# A nanobody against a Moraxella MoaD/ThiS family protein

The chemical problem at this site was how to cover a surface made largely of loops, where exposed backbone and polar side chains lay among aromatic and aliphatic ones. Burying a polar group costs it its water, so a binder had to offer hydrogen bonds while also fitting the greasy patches. The target was a MoaD/ThiS family protein from Moraxella, and the binder was a nanobody. Every structure and every verdict on binding here came from computation, not measurement.

Target: MPSTKTLEILYFASLAEQAGKDAETIRFDGDTLTELYQYLHNQYGFNLATNKLAVAINHEITHWQSTIHDGDTVAFVPPCGRRLNQWQIYIKAHPPLH

Starting nanobody: EVQLVESGGGLVQAGGSLRLSCAASGFTFSDYNTYWYRQAPGKEREWVAAILSWGLTFYADSVKGRFTISRDNSKNTVYLQMNSLKPEDTAVYYCNVLDLSGSGPLYNYWGQGTQVTVSS

Modelled complex:
């Protein structure tokens, strides 16, 4: 049975440019990060090579097998050169909540 | 064809160390984020560590400070150095890469696993 969740989505680098926003709150019925990414990809037409895309839940890098829960903050973290990327800078200001 | 082969598991006493290897064929590790998982009998598969394609590393809380993930691009191999091993680290360890290629279907690539047994 699908359960509807309220999620905060964070976009960085090219994904933020393509979404036209740095963040949004959405209602989402799926349970997996891959379903969520496909939904957002279809909405915004992301064109990033996805084999290098990392994912974070609640400000901590995690794995694509993770289950999402109501109230989660989800970030999709594209590669961004050799230095700290925008997500790493963001996390220094917003450390993980556990 | 994409293949991942884990090796380096074995029996070790608590407090000991092991180094696991994950060798890849059919793709280049530096193009992917690579993950280590483990699964103990009767438990769900648990994430352990990640190395991103651009080199950043991340760890589950249960292994921080004891385990180190690394990659040798010249050998197309990812490693998991496990120090200060505990009986609760006993599990089959798997390496994994995820291919989200374009807008197409998701591919999960897993190795066969390598057994780690930590005796007290």
């Amino acid at each position: 049975m699908p359960s509807t969740k309220t999620l905060e989505i964070l976009y960085f680098a090219s994904l933020a440019e393509q979404a036209g926003k740095d963040a949004e709150t959405i209602r989402f019925d799926g349970d997996t990060l891959t379903e969520l990414y496909q939904y957002l990809h279809n909405q915004y037409g992301f064109n990033l090579a996805t084999n290098k895309l990392a994912v974070a839940i609640n400000h901590e890098i995690t794995h694509w097998q993770s289950t999402i829960h109501d109230g989660d903050t989800v970030a999709f973290v594209p590669p961004c050169g050799r230095r700290l990327n925008q997500w790493q800078i963001y996390i220094k200001a917003h450390p993980p909540l556990h | 064809e994409v293949q991942l082969v884990e090796s380096g598991g074995g029996l070790v006493q608590a407090g000991g160390s092991l180094r696991l290897s994950c060798a890849a064929s059919g793709f280049t590790f530096s193009d992917y984020n690579t993950y280590w998982y483990r699964q103990a009998p009767g438990k769900e598969r648990e994430w352990v560590a990640a190395i991103l394609s651009w080199g950043l590393t991340f760890y589950a809380d249960s292994v921080k400070g004891r385990f180190t993930i690394s990659r040798d691009n010249s050998k197309n191999t990812v490693y998991l150095q496990m120090n200060s091993l505990k009986p609760e680290d006993t599990a089959v360890y798997y390496c994994n890469v995820l291919d989200l290629s374009g807008s197409g279907p998701l591919y999960n690539y897993w190795g066969q696993g390598t057994q780690v047994t930590v005796s007290s």

Residues were numbered sequentially along each chain, without an antibody scheme. Initially, CDR1 met target residues N51 to L53, CDR2 reached A54, I61 and the prolines P78 and P79, the framework lay against H63, and CDR3 touched T50 and W64. Each mutant was built on the working design, the best so far, and replaced it only if predicted to bind better.

(1) Relative to the starting design, N33Q/L56E made the nanobody a poorer predicted binder. N33 in CDR1 had hydrogen-bonded to the backbone of target K52 and L53, and L56 in CDR2 had rested against target Q88. The mutant could not be placed reliably. A longer amide may have overshot the backbone, or the new charge may have been unwelcome; the two were not separated.

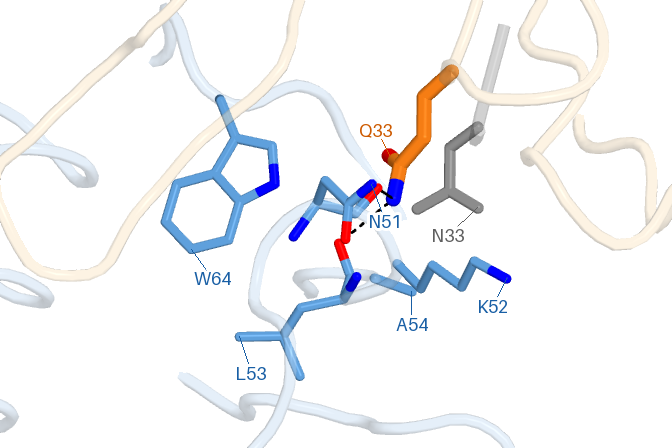
N33Q beside target N51, K52, L53, A54 and W64, with the old side chain gray, the new one orange and target residues blue. These views use one predicted model apiece and draw its polar contacts as dashes; the description keeps to bonds found in a majority of the models.

(2) When L52I was introduced into the working design, predicted binding declined. This CDR2 leucine had leaned on target A54, and the isoleucine version gave no trustworthy complex. Isoleucine is just as greasy but branches nearer the backbone, so shape was the likely difficulty.

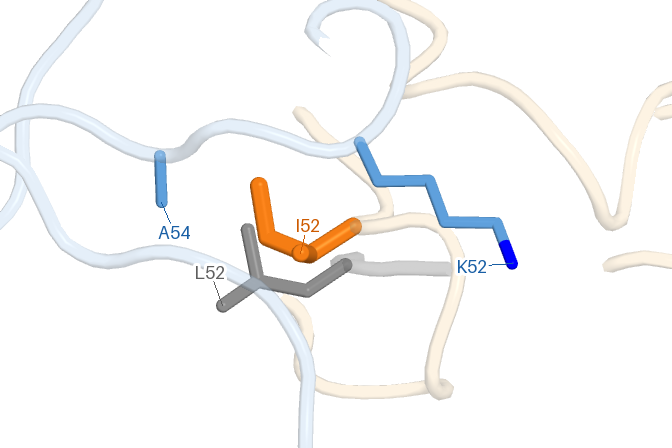
L52I with target K52 and A54.

(3) In the L98Q/L100I mutant, modelled recognition of the target was poorer than in the working design. Both CDR3 leucines had touched target W64, and L100 had also contacted target T50, including through a backbone hydrogen bond. No dependable binding geometry emerged. Glutamine may have been a poor cover for the tryptophan, although either mutation could have been responsible.

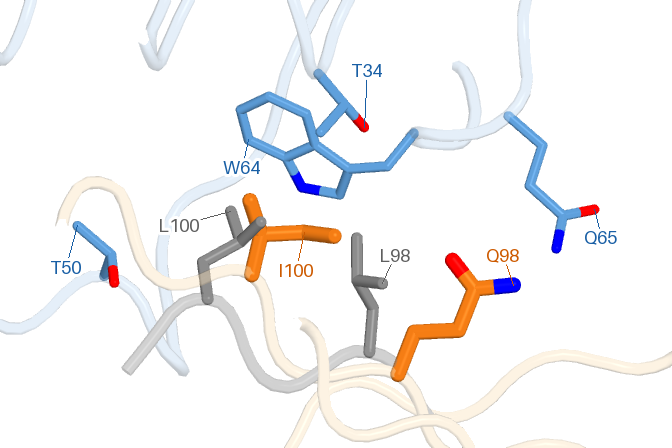
L98Q/L100I with target T34, T50, W64 and Q65.

(4) Y32L/N33V/S103Q made the nanobody a poorer predicted binder. Binder Y32 had lain against target N51, N33 had bonded to the target backbone, and S103 had only grazed target H41. The mutant's placement was uncertain. Valine cannot make asparagine's side-chain hydrogen bonds, a plausible cost, but it came with two other changes.

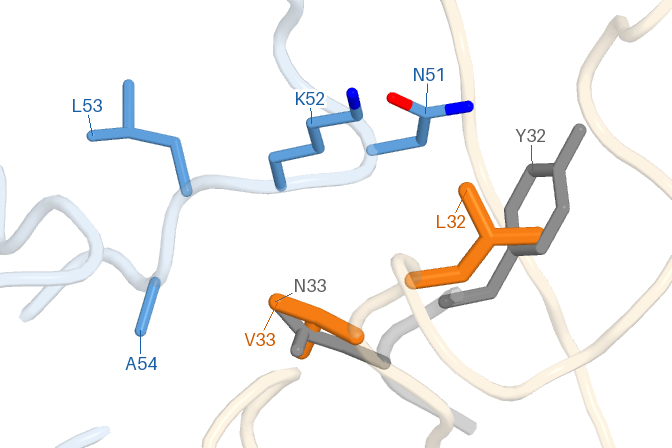
Y32L and N33V with target N51, K52, L53 and A54.

(5) When D99T was introduced, predicted binding improved, and this mutant became the working design. The CDR3 aspartate had brushed target N51, and threonine made only light contact with A49, T50 and N51. The nanobody shifted, however: its N33 gained a hydrogen bond to the backbone of target T50 and its framework Y37 one to target Q65, while its W54 left target P78. Removing a charge with no evident partner may have let the loop settle more easily.

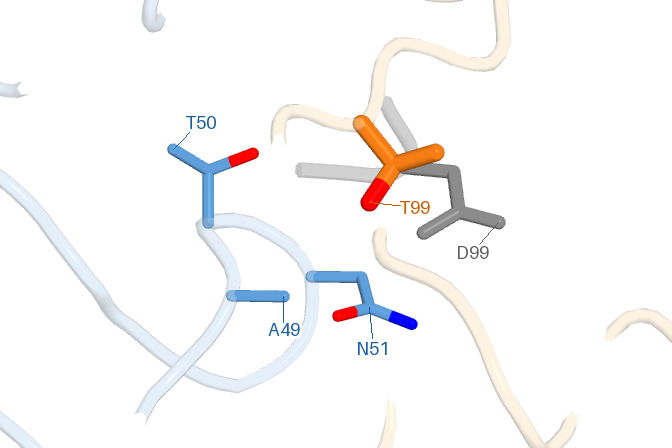
D99T with target A49, T50 and N51.

(6) In the L100I mutant, predicted recognition was poorer than in the working design. Leucine had contacted target T34 and Q38. Isoleucine touched target T34, Y37, T50 and W64, but lost a backbone-to-backbone hydrogen bond with T50, and binder S103 lost its bond to target Q38. In this setting, the new packing apparently did not repay the disturbance to the loop.

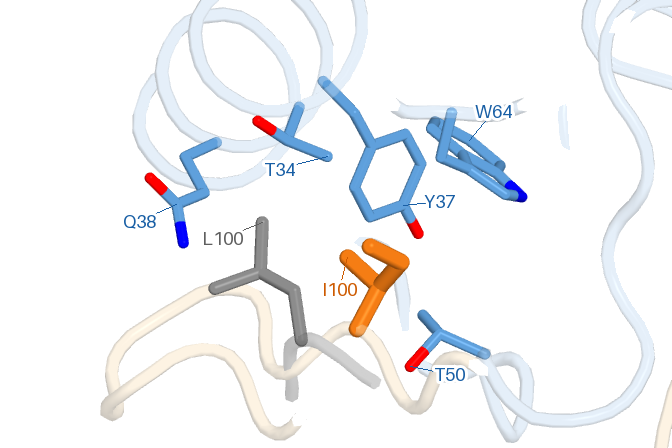
L100I with target T34, Y37, Q38, T50 and W64.

(7) Relative to the working design, D31Y/N33V/L52M made the nanobody a far poorer predicted binder. The backbone of binder D31 had bonded to target N51, N33 to the backbone of target T50 and L53, and L52 had touched target A54. No credible complex was obtained. Losing the N33 amide was again a suspect, though the bulky tyrosine or flexible methionine could have contributed.

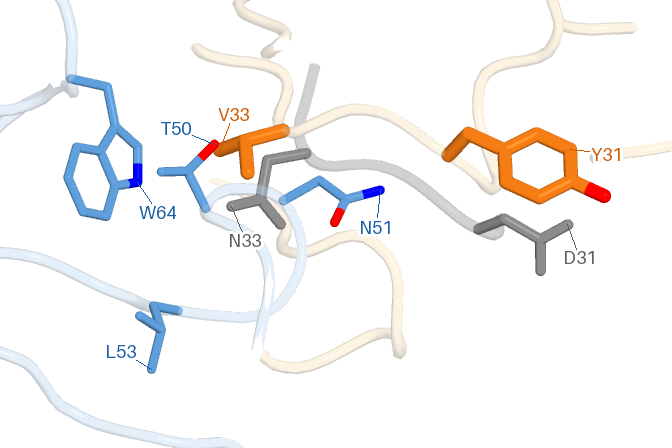
D31Y and N33V with target T50, N51, L53 and W64.

(8) When L56F was introduced, predicted binding held steady, so leucine stayed. This CDR2 position exchanged contact with target L84 for contact with target W87. One hydrophobic partner seemed about as good as the other.

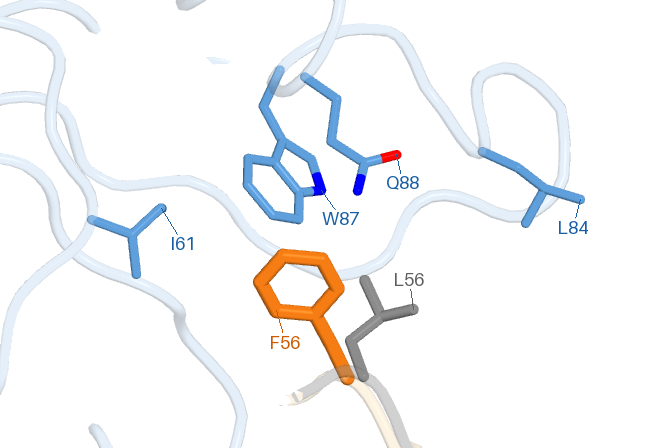
L56F with target I61, L84, W87 and Q88.

(9) In the W54D mutant, computed recognition was poorer than in the working design. The CDR2 tryptophan had spread across target K52, L53, A54 and P79, whereas aspartate scarcely reached G81. Binder N33 rearranged its contacts, and binder S53 lost a hydrogen bond to the backbone of target N51. A small, charged group presumably could not replace a broad ring on this largely nonpolar patch.

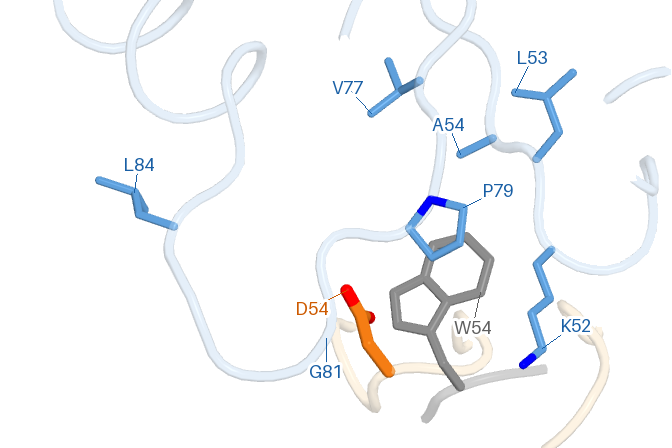
W54D with target K52, L53, A54, V77, P79, G81 and L84.

(10) D31T/Y35S/L100N made the nanobody a far poorer predicted binder. Besides altering D31, whose backbone had bonded to target N51, it removed the Y35 ring from target H63 and the L100 side chain from target T34 and Q38. The mutant found no convincing position. Replacing large contact residues with small polar ones probably stripped away packing, but the blame could not be apportioned.

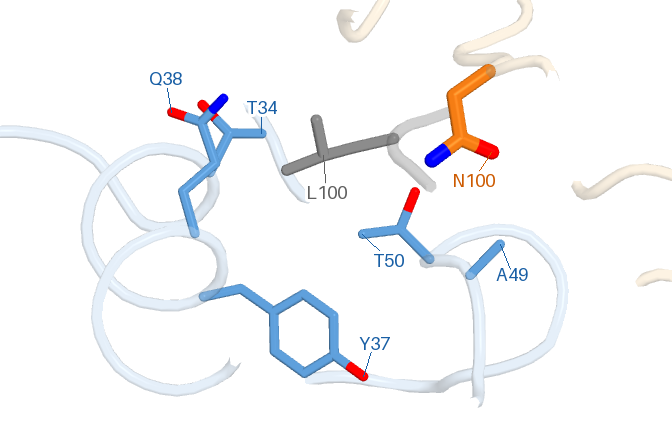
L100N, with the mutant laid onto the earlier design's pose, beside target T34, Y37, Q38, A49 and T50.

(11) When F58S/N108H was introduced, predicted binding improved, and both mutations entered the working design. Binder F58 had simply rested on target I61; serine kept that contact and added a hydrogen bond to its backbone. In CDR3, H108 bonded to target Q65 as asparagine had. The nanobody shifted, bringing its L52 against I61 and returning its N33 to target K52. The serine bond was an attractive explanation, but neither mutation was tested alone.

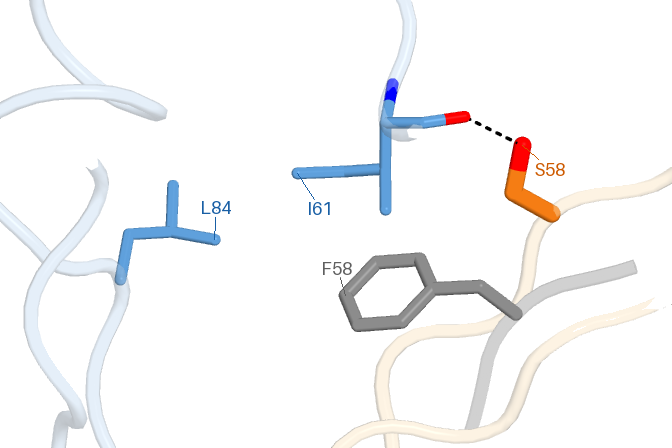
F58S with target I61 and L84.

(12) In the G102F mutant, predicted recognition was poorer than in the working design. Glycine in CDR3 had skimmed target H41 and L48. Phenylalanine pressed against target Y37, Q38, H41 and T50, and the backbone of binder L100 gained a bond to T50. These added contacts did not explain the decline, though the ring may have crowded its polar neighbors.

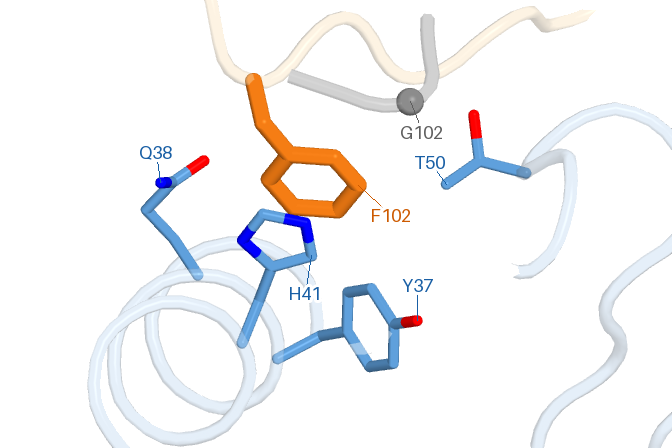
G102F, with the old binder laid onto the new pose, beside target Y37, Q38, H41 and T50.

(13) Relative to the working design, L98F made the nanobody a better predicted binder, and it was kept. Both side chains lay against target W64, but with phenylalanine, binder T99 and the L100 backbone gained hydrogen bonds to target T50, and the G104 backbone gained one to target Q38. A broader, aromatic contact with the tryptophan may have seated CDR3 more firmly.

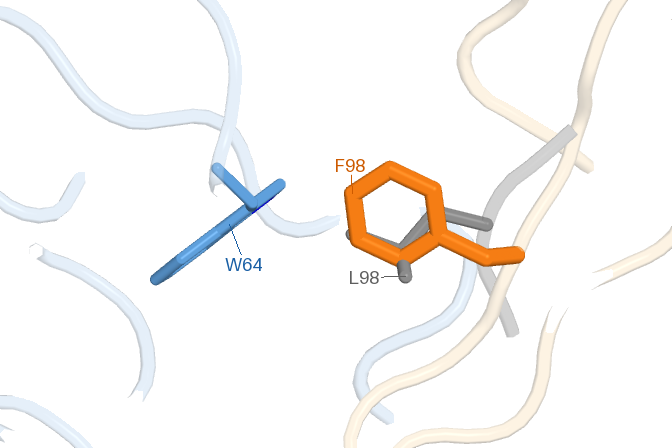
L98F with target W64.

(14) When G102N was introduced, predicted binding held steady, and the working design was unchanged. Glycine had made only glancing contact with target Y37, Q38, H41 and N42. Asparagine lay against H41 and bonded to it through its backbone. That gain may merely have balanced the cost of taking an amide out of water.

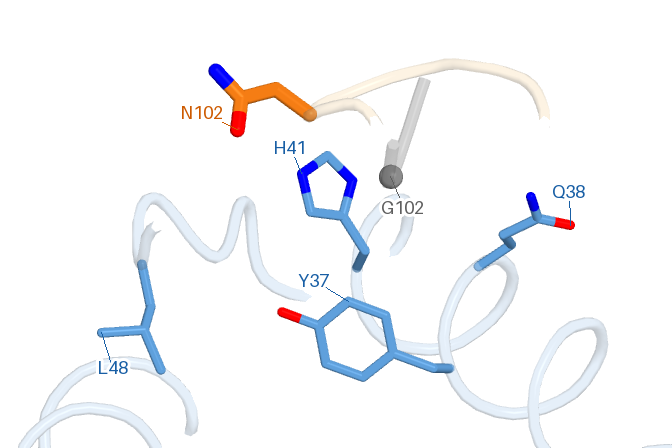
G102N with target Y37, Q38, H41 and L48.

(15) In the L100I mutant, now made on the updated working design, predicted recognition was about equal, and leucine remained. Both residues contacted target T34, Y37, T50 and W64 and made a backbone bond to T50, although binder L106 left target T34 and H108 lost its bond to target Q65. Unlike in mutant 6, leucine already sat where isoleucine would, which may be why the exchange mattered less.

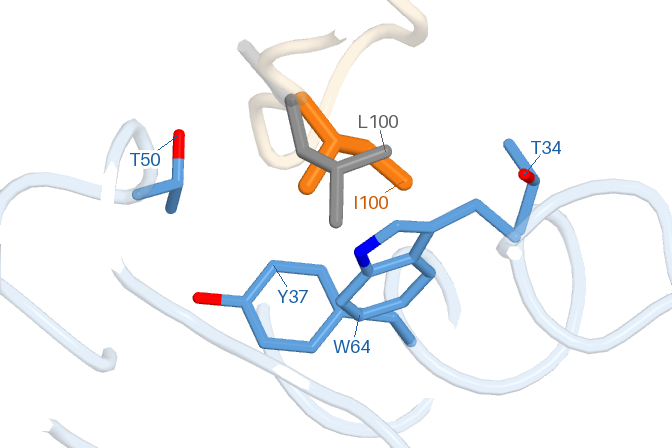
L100I with target T34, Y37, T50 and W64.

(16) L100I/G102N/H108N made the nanobody a better predicted binder, and all three mutations were adopted. I100 extended its contacts to target L53. N102 now hydrogen-bonded to target Y37 and the backbone of F46, in addition to its backbone bond with H41. Restoring asparagine at binder position 108 gave up the bond to target Q65, and a few hydrogen bonds elsewhere also disappeared. Since L100I and G102N had each been neutral alone, they may have cooperated, but H108N could also have contributed.

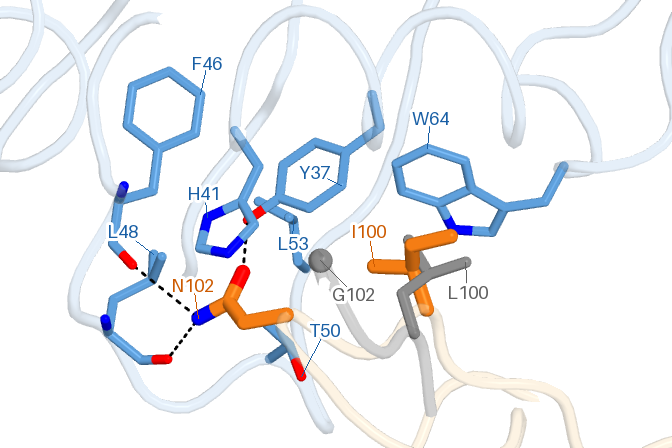
L100I and G102N with target Y37, H41, F46, L48, T50, L53 and W64.

This last mutant was the best overall. It differed from the start by F58S/L98F/D99T/L100I/G102N, had a confidently modelled interface, and was predicted to bind far better.

Final nanobody: EVQLVESGGGLVQAGGSLRLSCAASGFTFSDYNTYWYRQAPGKEREWVAAILSWGLTSYADSVKGRFTISRDNSKNTVYLQMNSLKPEDTAVYYCNVFTISNSGPLYNYWGQGTQVTVSS

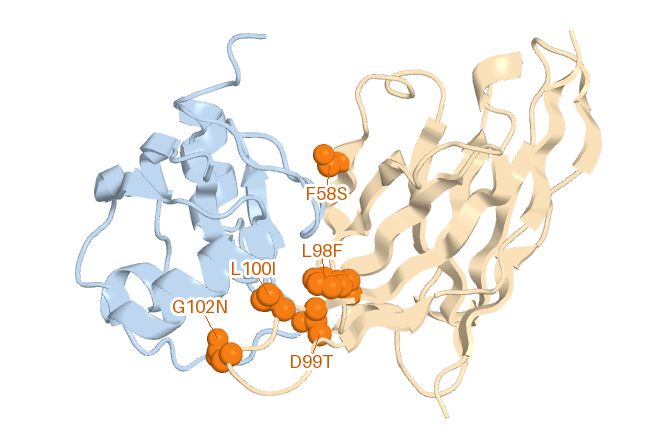
The whole final complex, with the target pale blue, the binder pale orange and side chains that differ from the start as orange spheres.

What, then, did this target want? The predictions favored hydrophobic cover for its nonpolar patches: an aromatic residue at binder position 98 against target W64, a broad ring at 54 near target P78 and P79, and leucine at 52 against target A54. Binder position 100 suited an aliphatic side chain, with isoleucine's value depending on its surroundings, while 56 accepted leucine or phenylalanine. Binder Y35, Y37 and W47 remained around target H63, though none was tested alone.

Along the target's exposed backbone, the predictions favored short, neutral hydrogen-bonding residues: binder N33 and T99 at the stretch from target T50 to L53, S58 at target I61, and N102 near target F46. Support for S58 and N102 came only from combinations, as did the evidence against replacing N33. They disfavored aspartate at binder positions 54 and 99, isoleucine at 52, phenylalanine at 102, and combinations that put polar side chains in place of the hydrophobic ones at 98 or 100.